Substitutions in a minibinder against inositol polyphosphate multikinase

The target was inositol polyphosphate multikinase from a flowering plant, an enzyme that phosphorylates inositol phosphates. The site was formed mostly by helices and loops, and it combined aromatic and aliphatic side chains with charged residues and exposed backbone groups.

Target sequence: MLQRPEHQVAGHEAGSGTLGPLIDGSGNFYKPLNPSDERGAHELAFYTSFYSDTQVPQSIRSSFFPSFGGTRILPVPDSPDLLLPHLVLGDLLHAYSYPCVMDVKMGARTWYPSASEKDFAKYWKKDLESTTPLLGFRISGLQVHHESGRWKPYRDKVRKYTVTDVRQSLRQFVSKNPDKTPPDCALASSVYGGSNGILAQLLQLKSWFEDQTLFHFYSTSLLIAYDKGGKAAQVKLIDFAHVMKGEGIIDHNFLGGLCSFIKWVSEILTDSDPEAAAGPAEPEATVGPTENETH

Starting minibinder, 85 residues: MSEEELKERVFRMLEEYFESGGESPLRGAPKEDIKEMVFKRAMHYFKNIGISVDRAVRELSQIFELDEEFVREIVELVREYFEEQ

Predicted starting complex, target first:
């Protein structure tokens, strides 16, 4: 049975378009390919090329990218007589009972080099109105499940987040009660920390971006997720309509945003660890991302 | 120097770059927005991230489509400001 996803926090499912994604409850996520919008064709081309590219390590594909199952013709949600091709992707939240999800739009610029003048102006304005140029990322949406239900700030407020708001949202994301002032960060160690936590995964992804010159990812998001209680944390890239060939050049736009995000996750984890606060601090010995400069 | 004086100096360097035939590579985006974004991003590298000069130069040059030699002058000026703090 095809249904609309319940736990979308940003992107196409925000009701801005006429077409939206579907899930089947069996682990598949179906993203419609709108024939009047070349972005769908570009994303299909990316998945097809990416999954056949022998230069991409299998561990990177399996850890950080949705599985890709080709395309399938399906009815569109609000027009069941209309059939369109859909991307067949793995449903990243399928095994979750109470997903906590954050969409982080990466890069200090989201507009891509070949954008039309109209699209450039739209992306430029969105970037200027957000933390994107300063931080190299912005929050596009988030939700947290807790005892009193689902906490999900309105998208209009999230789009206007200041630097301070973004830092607070990263604390709220790992809180049992995100409404508390200050946020409790009770799940920071289990979600951000540990050998399988978000920070460890981000550092592995950073190592790949420090070396890979195959792709430049514009307007791509990190989907950060965990299940209630701080379990099953994952980091995935999503939204590949504007991925460009890297042509032997590092994707510094994405990498710079990734480094900023890692720094703040690491600081929040350190601030939430009572053991780090109890001892004398060594200069620059706090837990944080390691810069590895090869150029 | 103060942060406001640093910003004024960086803005002047960018204005001179654009006037000397350094075409805005950002599709004719407003030069004042480019100057503001470059300054804020350069400050972020040293205030909040702590990355190397070479990395900051490559990132700014790629993001704003500016010459690396010119960008290096800006980045070194901002780095020097933070060394004096």
């Amino acid at each position: 049975m095809l249904q609309r996803p319940e736990h979308q926090v940003a992107g196409h499912e925000a009701g801005s378009g006429t077409l939206g994604p579907l899930i089947d409850g069996s682990g598949n996520f179906y993203k419609p390919l709108n024939p009047s919008d070349e972005r769908g064709a570009h994303e299909l081309a990316f998945y097809t090329s990416f999954y056949s590219d022998t230069q991409v390590p299998q561990s990177i594909r399996s850890s950080f990218f949705p599985s890709f199952g080709g395309t399938r013709i399906l009815p569109v949600p609000d027009s069941p007589d209309l059939l369109l091709p859909h991307l067949v992707l793995g449903d990243l939240l399928h095994a979750y009972s109470y997903p906590c999800v954050m969409d982080v739009k990466m890069g200090a610029r989201t507009w891509y080099p070949s954008a039309s003048e109209k699209d450039f102006a739209k992306y430029w304005k969105k970037d200027l109105e957000s933390t994107t140029p300063l931080l190299g990322f912005r929050i596009s949406g988030l939700q947290v499940h807790h005892e009193s239900g689902r906490w999900k700030p309105y998208r209009d407020k999230v789009r206007k987040y200041t630097v301070t708001d973004v830092r607070q949202s990263l604390r709220q994301f790992v809180s049992k009660n995100p409404d508390k002032t200050p946020p409790d960060c009770a799940l920071a160690s289990s979600v951000y920390g540990g050998s399988n936590g978000i920070l460890a995964q981000l550092l592995q992804l950073k190592s790949w971006f420090e070396d890979q010159t195959l792709f430049h990812f514009y307007s791509t998001s990190l989907l950060i997720a965990y299940d209630k209680g701080g379990k099953a944390a994952q980091v995935k890239l999503i939204d590949f309509a504007h991925v460009m060939k890297g042509e032997g050049i590092i994707d510094h736009n994405f990498l710079g945003g990734l480094c900023s995000f890692i720094k703040w996750v690491s600081e929040i984890l350190t601030d939430s660890d009572p053991e780090a606060a109890a001892g004398p601090a060594e200069p620059e010995a706090t837990v944080g991302p390691t810069e590895n400069e090869t150029h | 120097m103060s942060e406001e004086e640093l910003k004024e100096r960086v803005f002047r360097m960018l204005e001179e770059y654009f006037e000397s035939g350094g075409e805005s590579p950002l599709r004719g985006a407003p030069k004042e927005d480019i100057k503001e974004m470059v300054f804020k991003r350069a400050m972020h590298y040293f205030k909040n991230i702590g990355i190397s000069v070479d990395r900051a130069v490559r990132e700014l040059s790629q993001i704003f489509e500016l010459d690396e030699e010119f960008v290096r002058e800006i980045v070194e000026l901002v780095r020097e400001y933070f060394e004096e703090q």

A binder loop and the start of helix 2 lay over target W111, F120 and W124. Helix 2 continued past target L134, L135 and S260, while helix 3 faced target R109, H252 and N253. Each variant was compared with the reference, meaning the best design up to that point. All structures and outcomes here are predictions from a structural model, plausible but untested by experiment.

The first variant, R27->M, changed a binder loop arginine that rested against target F120 and hydrogen-bonded to the backbone of target A115. On this prediction, the substitution would make binding weaker. Methionine kept the contact with F120, but its side chain cannot donate a hydrogen bond, and that loss probably outweighed a new contact between binder L26 and the same ring.

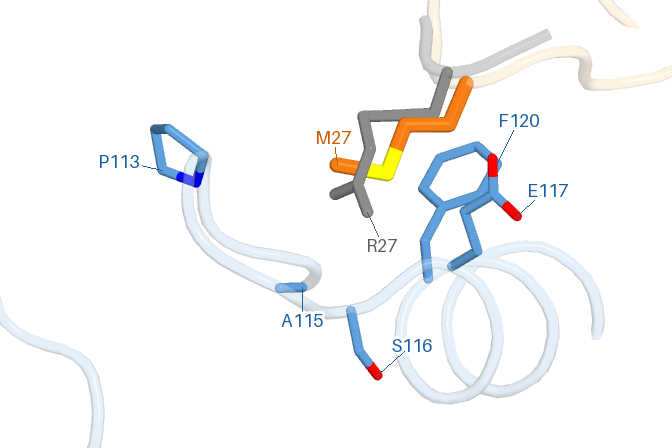
R27->M near target A115 and F120, with the old side chain in gray, the new one in orange and target residues in blue. In every panel, a dashed line is a polar contact in that particular model; some don't hold up in repeat predictions, and the text doesn't count them.

In binder helix 2, M37->V replaced a methionine that reached target W124, L128 and P133. With valine introduced, binding was predicted to stay about the same. The shorter side chain touched only P133, while binder E65 gained a contact with target W111. Methionine's full reach seemed dispensable, but with no clear gain the reference was unchanged.

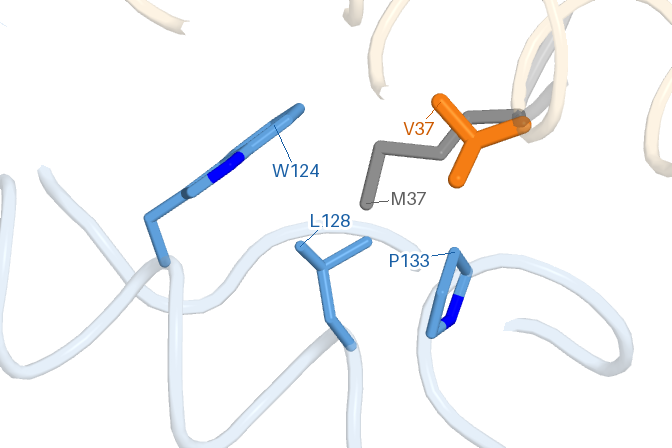
M37->V beside target W124, L128 and P133.

E59->K reversed the charge of a glutamate in binder helix 3 that lay against target H252. Carrying this substitution, the modelled complex appeared far less stable than the reference. The binder could not be placed reliably on the target, so there were no trustworthy contacts to explain the result.

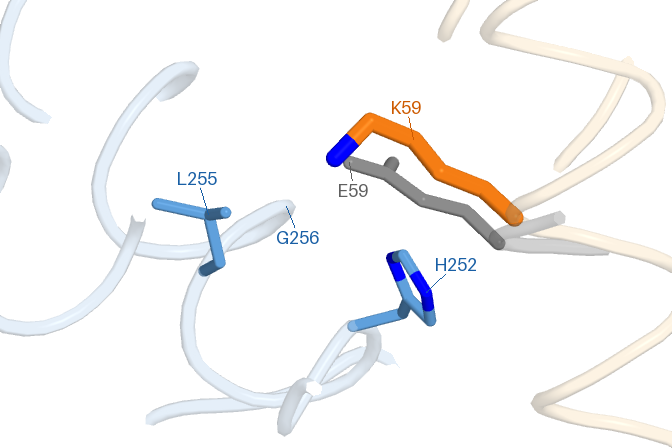
E59->K with target H252, L255 and G256.

S52->G removed the side chain of a binder loop serine that had no consistent contact with the target. With this change made, the binder was expected to bind about equally well. Glycine made no lasting contact either, which suggested that the position contributed little to the interface. Serine was retained.

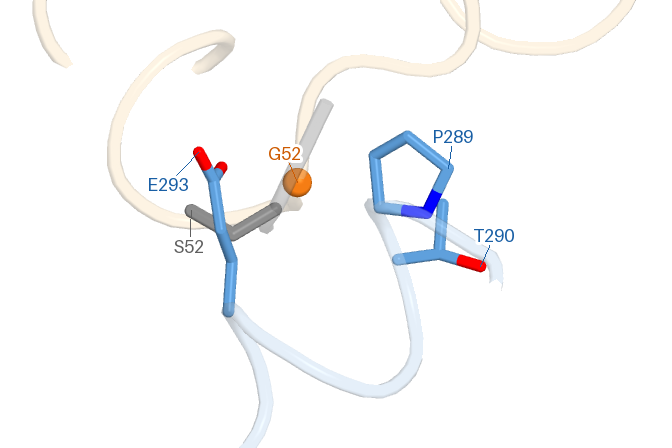
S52->G with target P289, T290 and E293.

E59->V put a branched hydrophobic residue in place of the binder glutamate beside target H252. By the model's account, this would make binding much weaker. Valine still touched H252. Binder I63 lost its contact with target N253, and binder R41 gained a hydrogen bond to the backbone of target P133. Helix 3 may have sat less well without the glutamate.

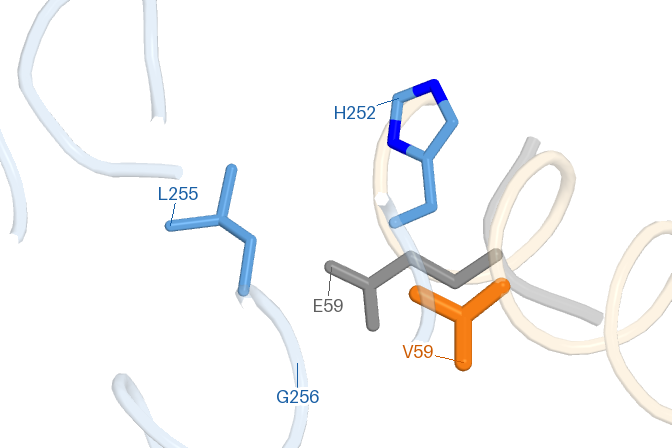
E59->V near target H252, L255 and G256.

Q62->D altered a glutamine in binder helix 3 that leaned on target H252 and hydrogen-bonded to the target backbone at I250, H252 and N253. Once aspartate was introduced, predicted binding weakened greatly. Those interactions all vanished, replaced by a backbone hydrogen bond with target R109. The likely cause was that aspartate is shorter and lacks the amide that lets glutamine both donate and accept hydrogen bonds.

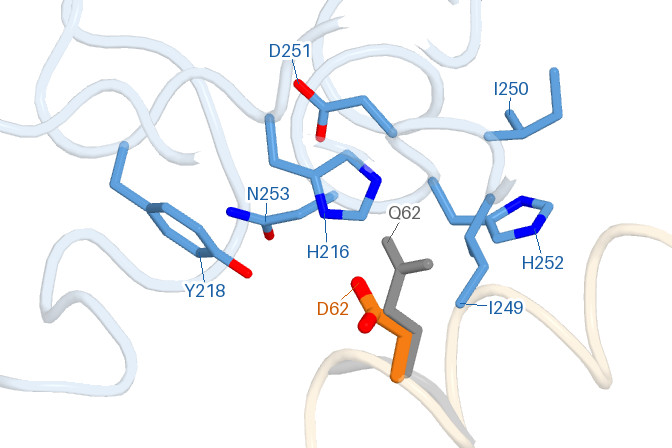
Q62->D with target H216 and the stretch from I249 to N253.

E59->D shortened the binder glutamate next to target H252 while preserving its charge. With aspartate there, the computed complex looked far less stable than the reference. The contact with H252 persisted, so the contacts did not explain the drop. Negative charge alone was apparently insufficient, and side-chain length may have mattered.

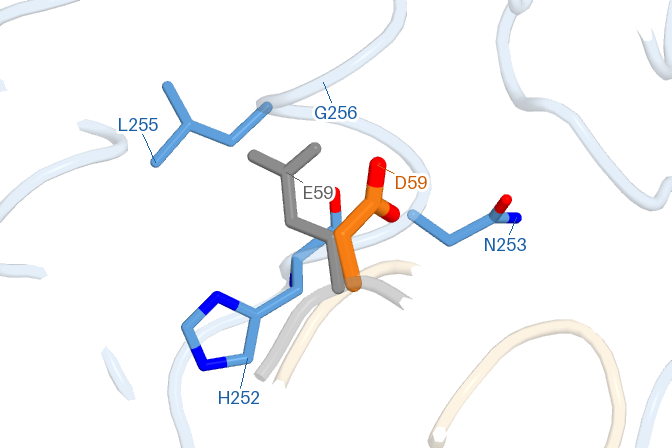
E59->D beside target H252, N253, L255 and G256.

R27->W exchanged the binder arginine that engaged target F120 and the A115 backbone for a large aromatic residue. If this change were made, the model predicted, the binder would bind worse. Tryptophan spread across target S116, E117 and F120, and binder L26 also reached F120, but the hydrogen bond to A115 was gone. Broader packing did not seem to make up for it.

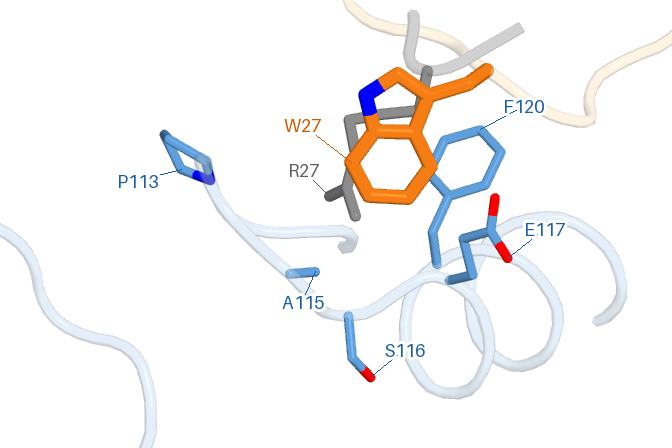
R27->W near target A115, S116, E117 and F120.

E59->Y placed an aromatic ring where the binder glutamate had met target H252. On this prediction, tyrosine would weaken binding. It touched target H252 and G256, and the contacts of helix 2 were rearranged: binder K40 met target L134, and binder R41 traded its hydrogen bond to the target L135 backbone for one to P133. Binder A29 and I49 lost touch with target F120 and S260, respectively. The bulky ring may have disturbed the wider fit.

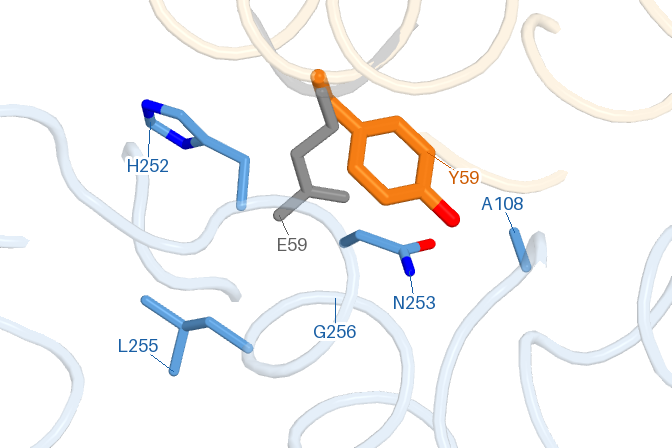
E59->Y among target A108, H252, N253 and G256.

In the binder loop after helix 3, E65->P replaced a glutamate that formed a salt bridge with target R109. With proline introduced, binding was expected to weaken. Proline only grazed R109, and binder R27 lost contact with target F120. The missing charge pair was the simplest explanation, though proline may also have constrained the loop.

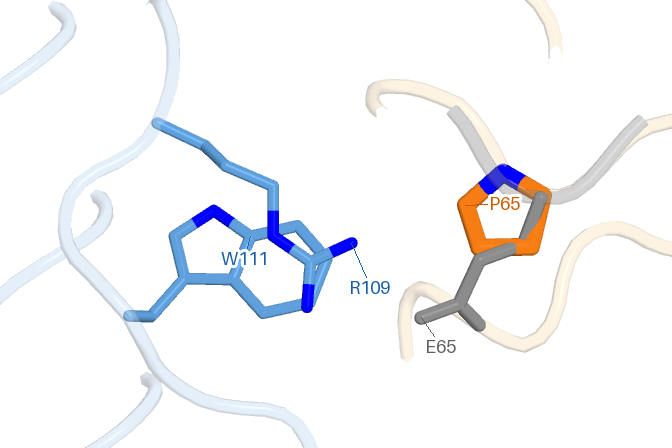
E65->P beside target R109 and W111.

R27->E reversed the charge of the binder residue that contacted target F120 and the A115 backbone. Carrying glutamate, the predicted complex appeared less stable than the reference. The new residue found no steady partner, and binder L26 lost contact with target W124. Like methionine and tryptophan, glutamate failed to reproduce arginine's bond to the backbone, a plausible common cause.

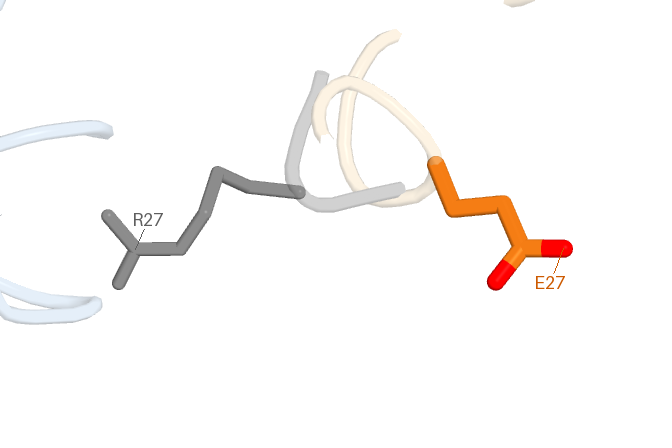
R27->E, with the old binder laid onto the new pose.

I63->V trimmed a methyl group from a residue in binder helix 3 that sat against target A108, R109 and N253 and made a backbone hydrogen bond with R109. With this substitution, the binder was predicted to bind better. Valine kept the same partners, so the contacts alone gave no reason, although a smaller side chain may have fitted a tight space more easily. This variant became the reference.

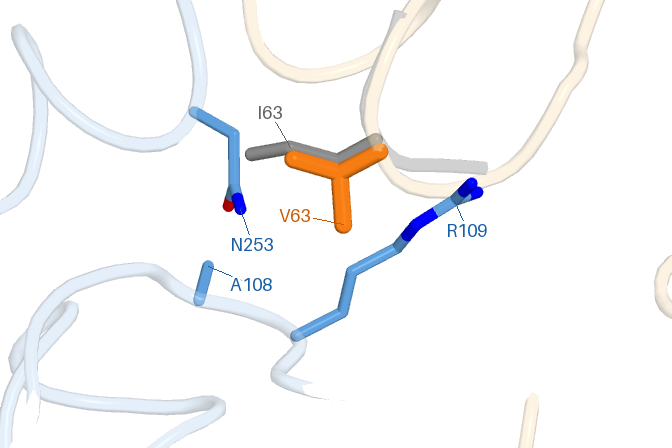
I63->V among target A108, R109 and N253.

R55->E changed an arginine in binder helix 3 that touched target L255 and formed a salt bridge with target E210, close to the positive charge of target K206. According to the model, this would make binding little different. Glutamate gave up those contacts and hydrogen-bonded to target H252. The new bond and relief from repulsion may have balanced the losses. The reference kept arginine.

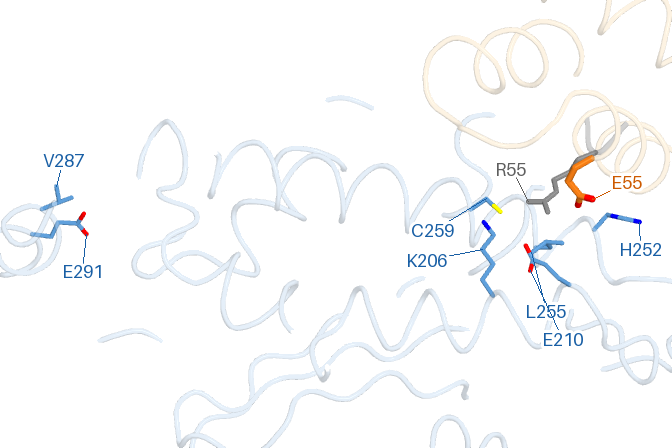
R55->E with target K206, E210, H252 and L255.

V63->L enlarged the binder's newly adopted valine, which nestled against target A108, R109 and N253. When leucine was introduced, computed binding weakened sharply. Leucine kept the local contacts, but the salt bridge between binder E65 and target R109 was lost. Because leucine branches farther from the backbone than valine or isoleucine, it may have nudged R109 out of position.

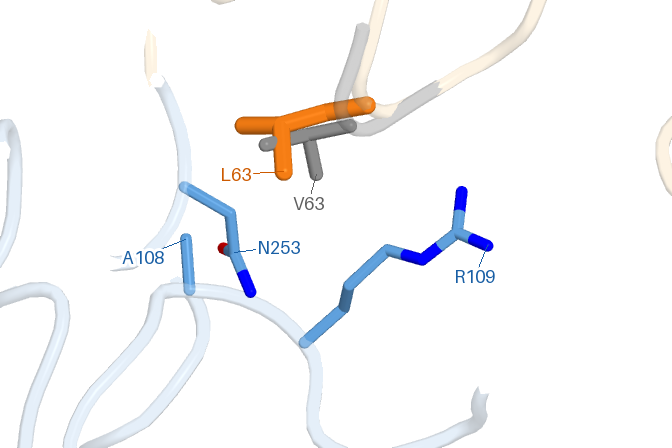
V63->L among target A108, R109 and N253.

In binder helix 2, H44->Y replaced a histidine that lay against target L134 and L135 and hydrogen-bonded to target S260. Carrying tyrosine, the modelled complex appeared more stable than the reference. Tyrosine preserved those interactions, added packing against S260 and formed a hydrogen bond with target W264. Its longer reach probably helped, although the binder's pose also shifted. The new reference carried both V63 and Y44.

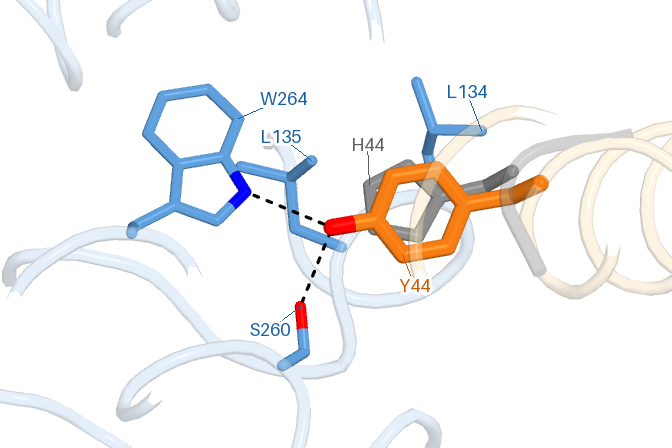
H44->Y beside target L134, L135, S260 and W264.

E59->T put a small polar residue in place of the binder glutamate against target H252. On this prediction, threonine would make binding weaker. It still touched H252, leaving the loss unexplained by contacts. Taken together, the variants at this position suggested that glutamate's combination of length and charge mattered.

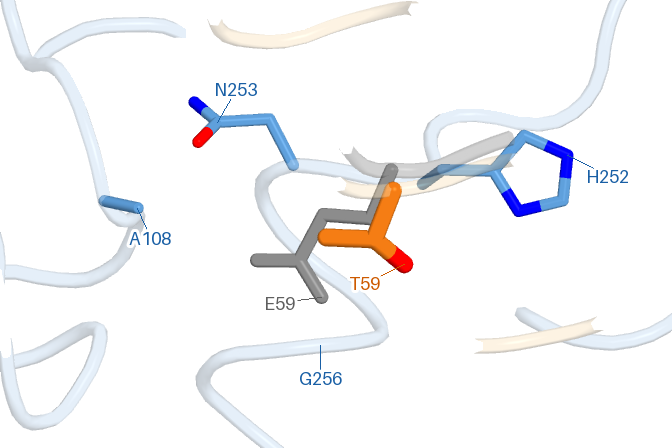
E59->T near target A108, H252, N253 and G256.

L26->P altered a binder loop leucine that contacted target W111 and W124. With proline introduced, binding was predicted to improve. Proline touched only W111, which neighbouring binder R27 now reached as well, while binder A29 lost contact with target F120. Proline restricts backbone motion and may have held the loop in a shape that suited R27. The substitution was carried forward.

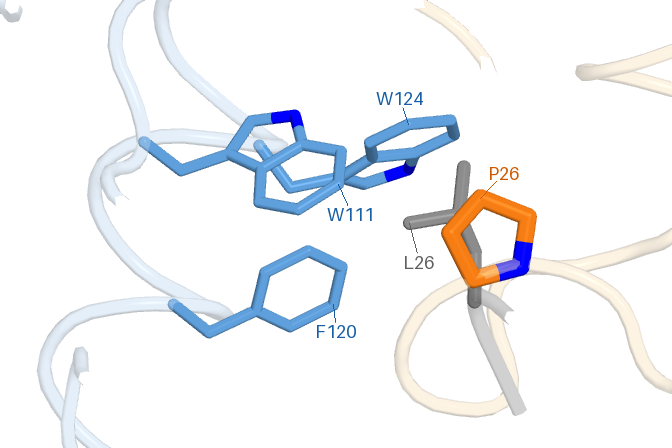
L26->P with target W111, F120 and W124.

The best design overall carried L26->P + H44->Y + I63->V. It was predicted to bind far better than the starting design, and its interface was modelled with confidence.

Final sequence: MSEEELKERVFRMLEEYFESGGESPPRGAPKEDIKEMVFKRAMYYFKNIGISVDRAVRELSQVFELDEEFVREIVELVREYFEEQ

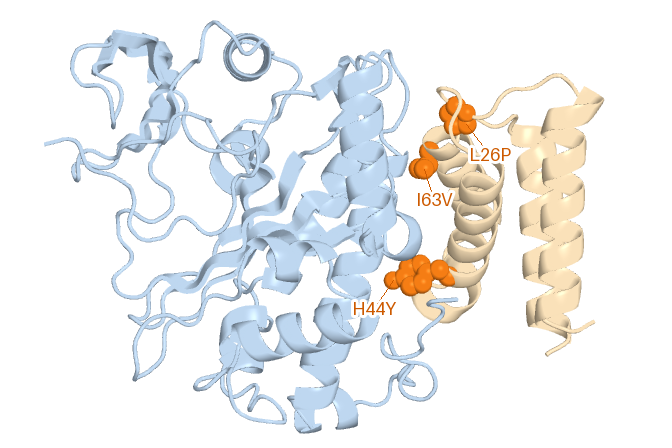
The final complex, with the target in pale blue, the binder in pale orange and the side chains of L26->P + H44->Y + I63->V as orange spheres.

Against the target's aromatic patch, the predictions favored a binder loop with proline at position 26 on target W111 and arginine at 27, able both to lie against target F120 and to hydrogen-bond to the nearby backbone. In helix 2 they favored tyrosine at 44, reaching from target L134 and L135 to S260 and W264. Binder R41 also bonded to the target backbone, though it was never varied. Along and just beyond helix 3, they favored glutamate at 59 beside target H252, glutamine at 62 for bonding to the target backbone, a small beta-branched valine at 63, and glutamate at 65 to pair with target R109.

Binder positions 37, 52 and 55 each tolerated the one substitution tried. The predictions argued against giving up the polar interactions of binder R27 or E65 and against every replacement tried for E59. The largest predicted losses came from lysine, valine or aspartate at 59, aspartate at 62 and leucine at 63, so even conservative changes on this face of helix 3 called for care.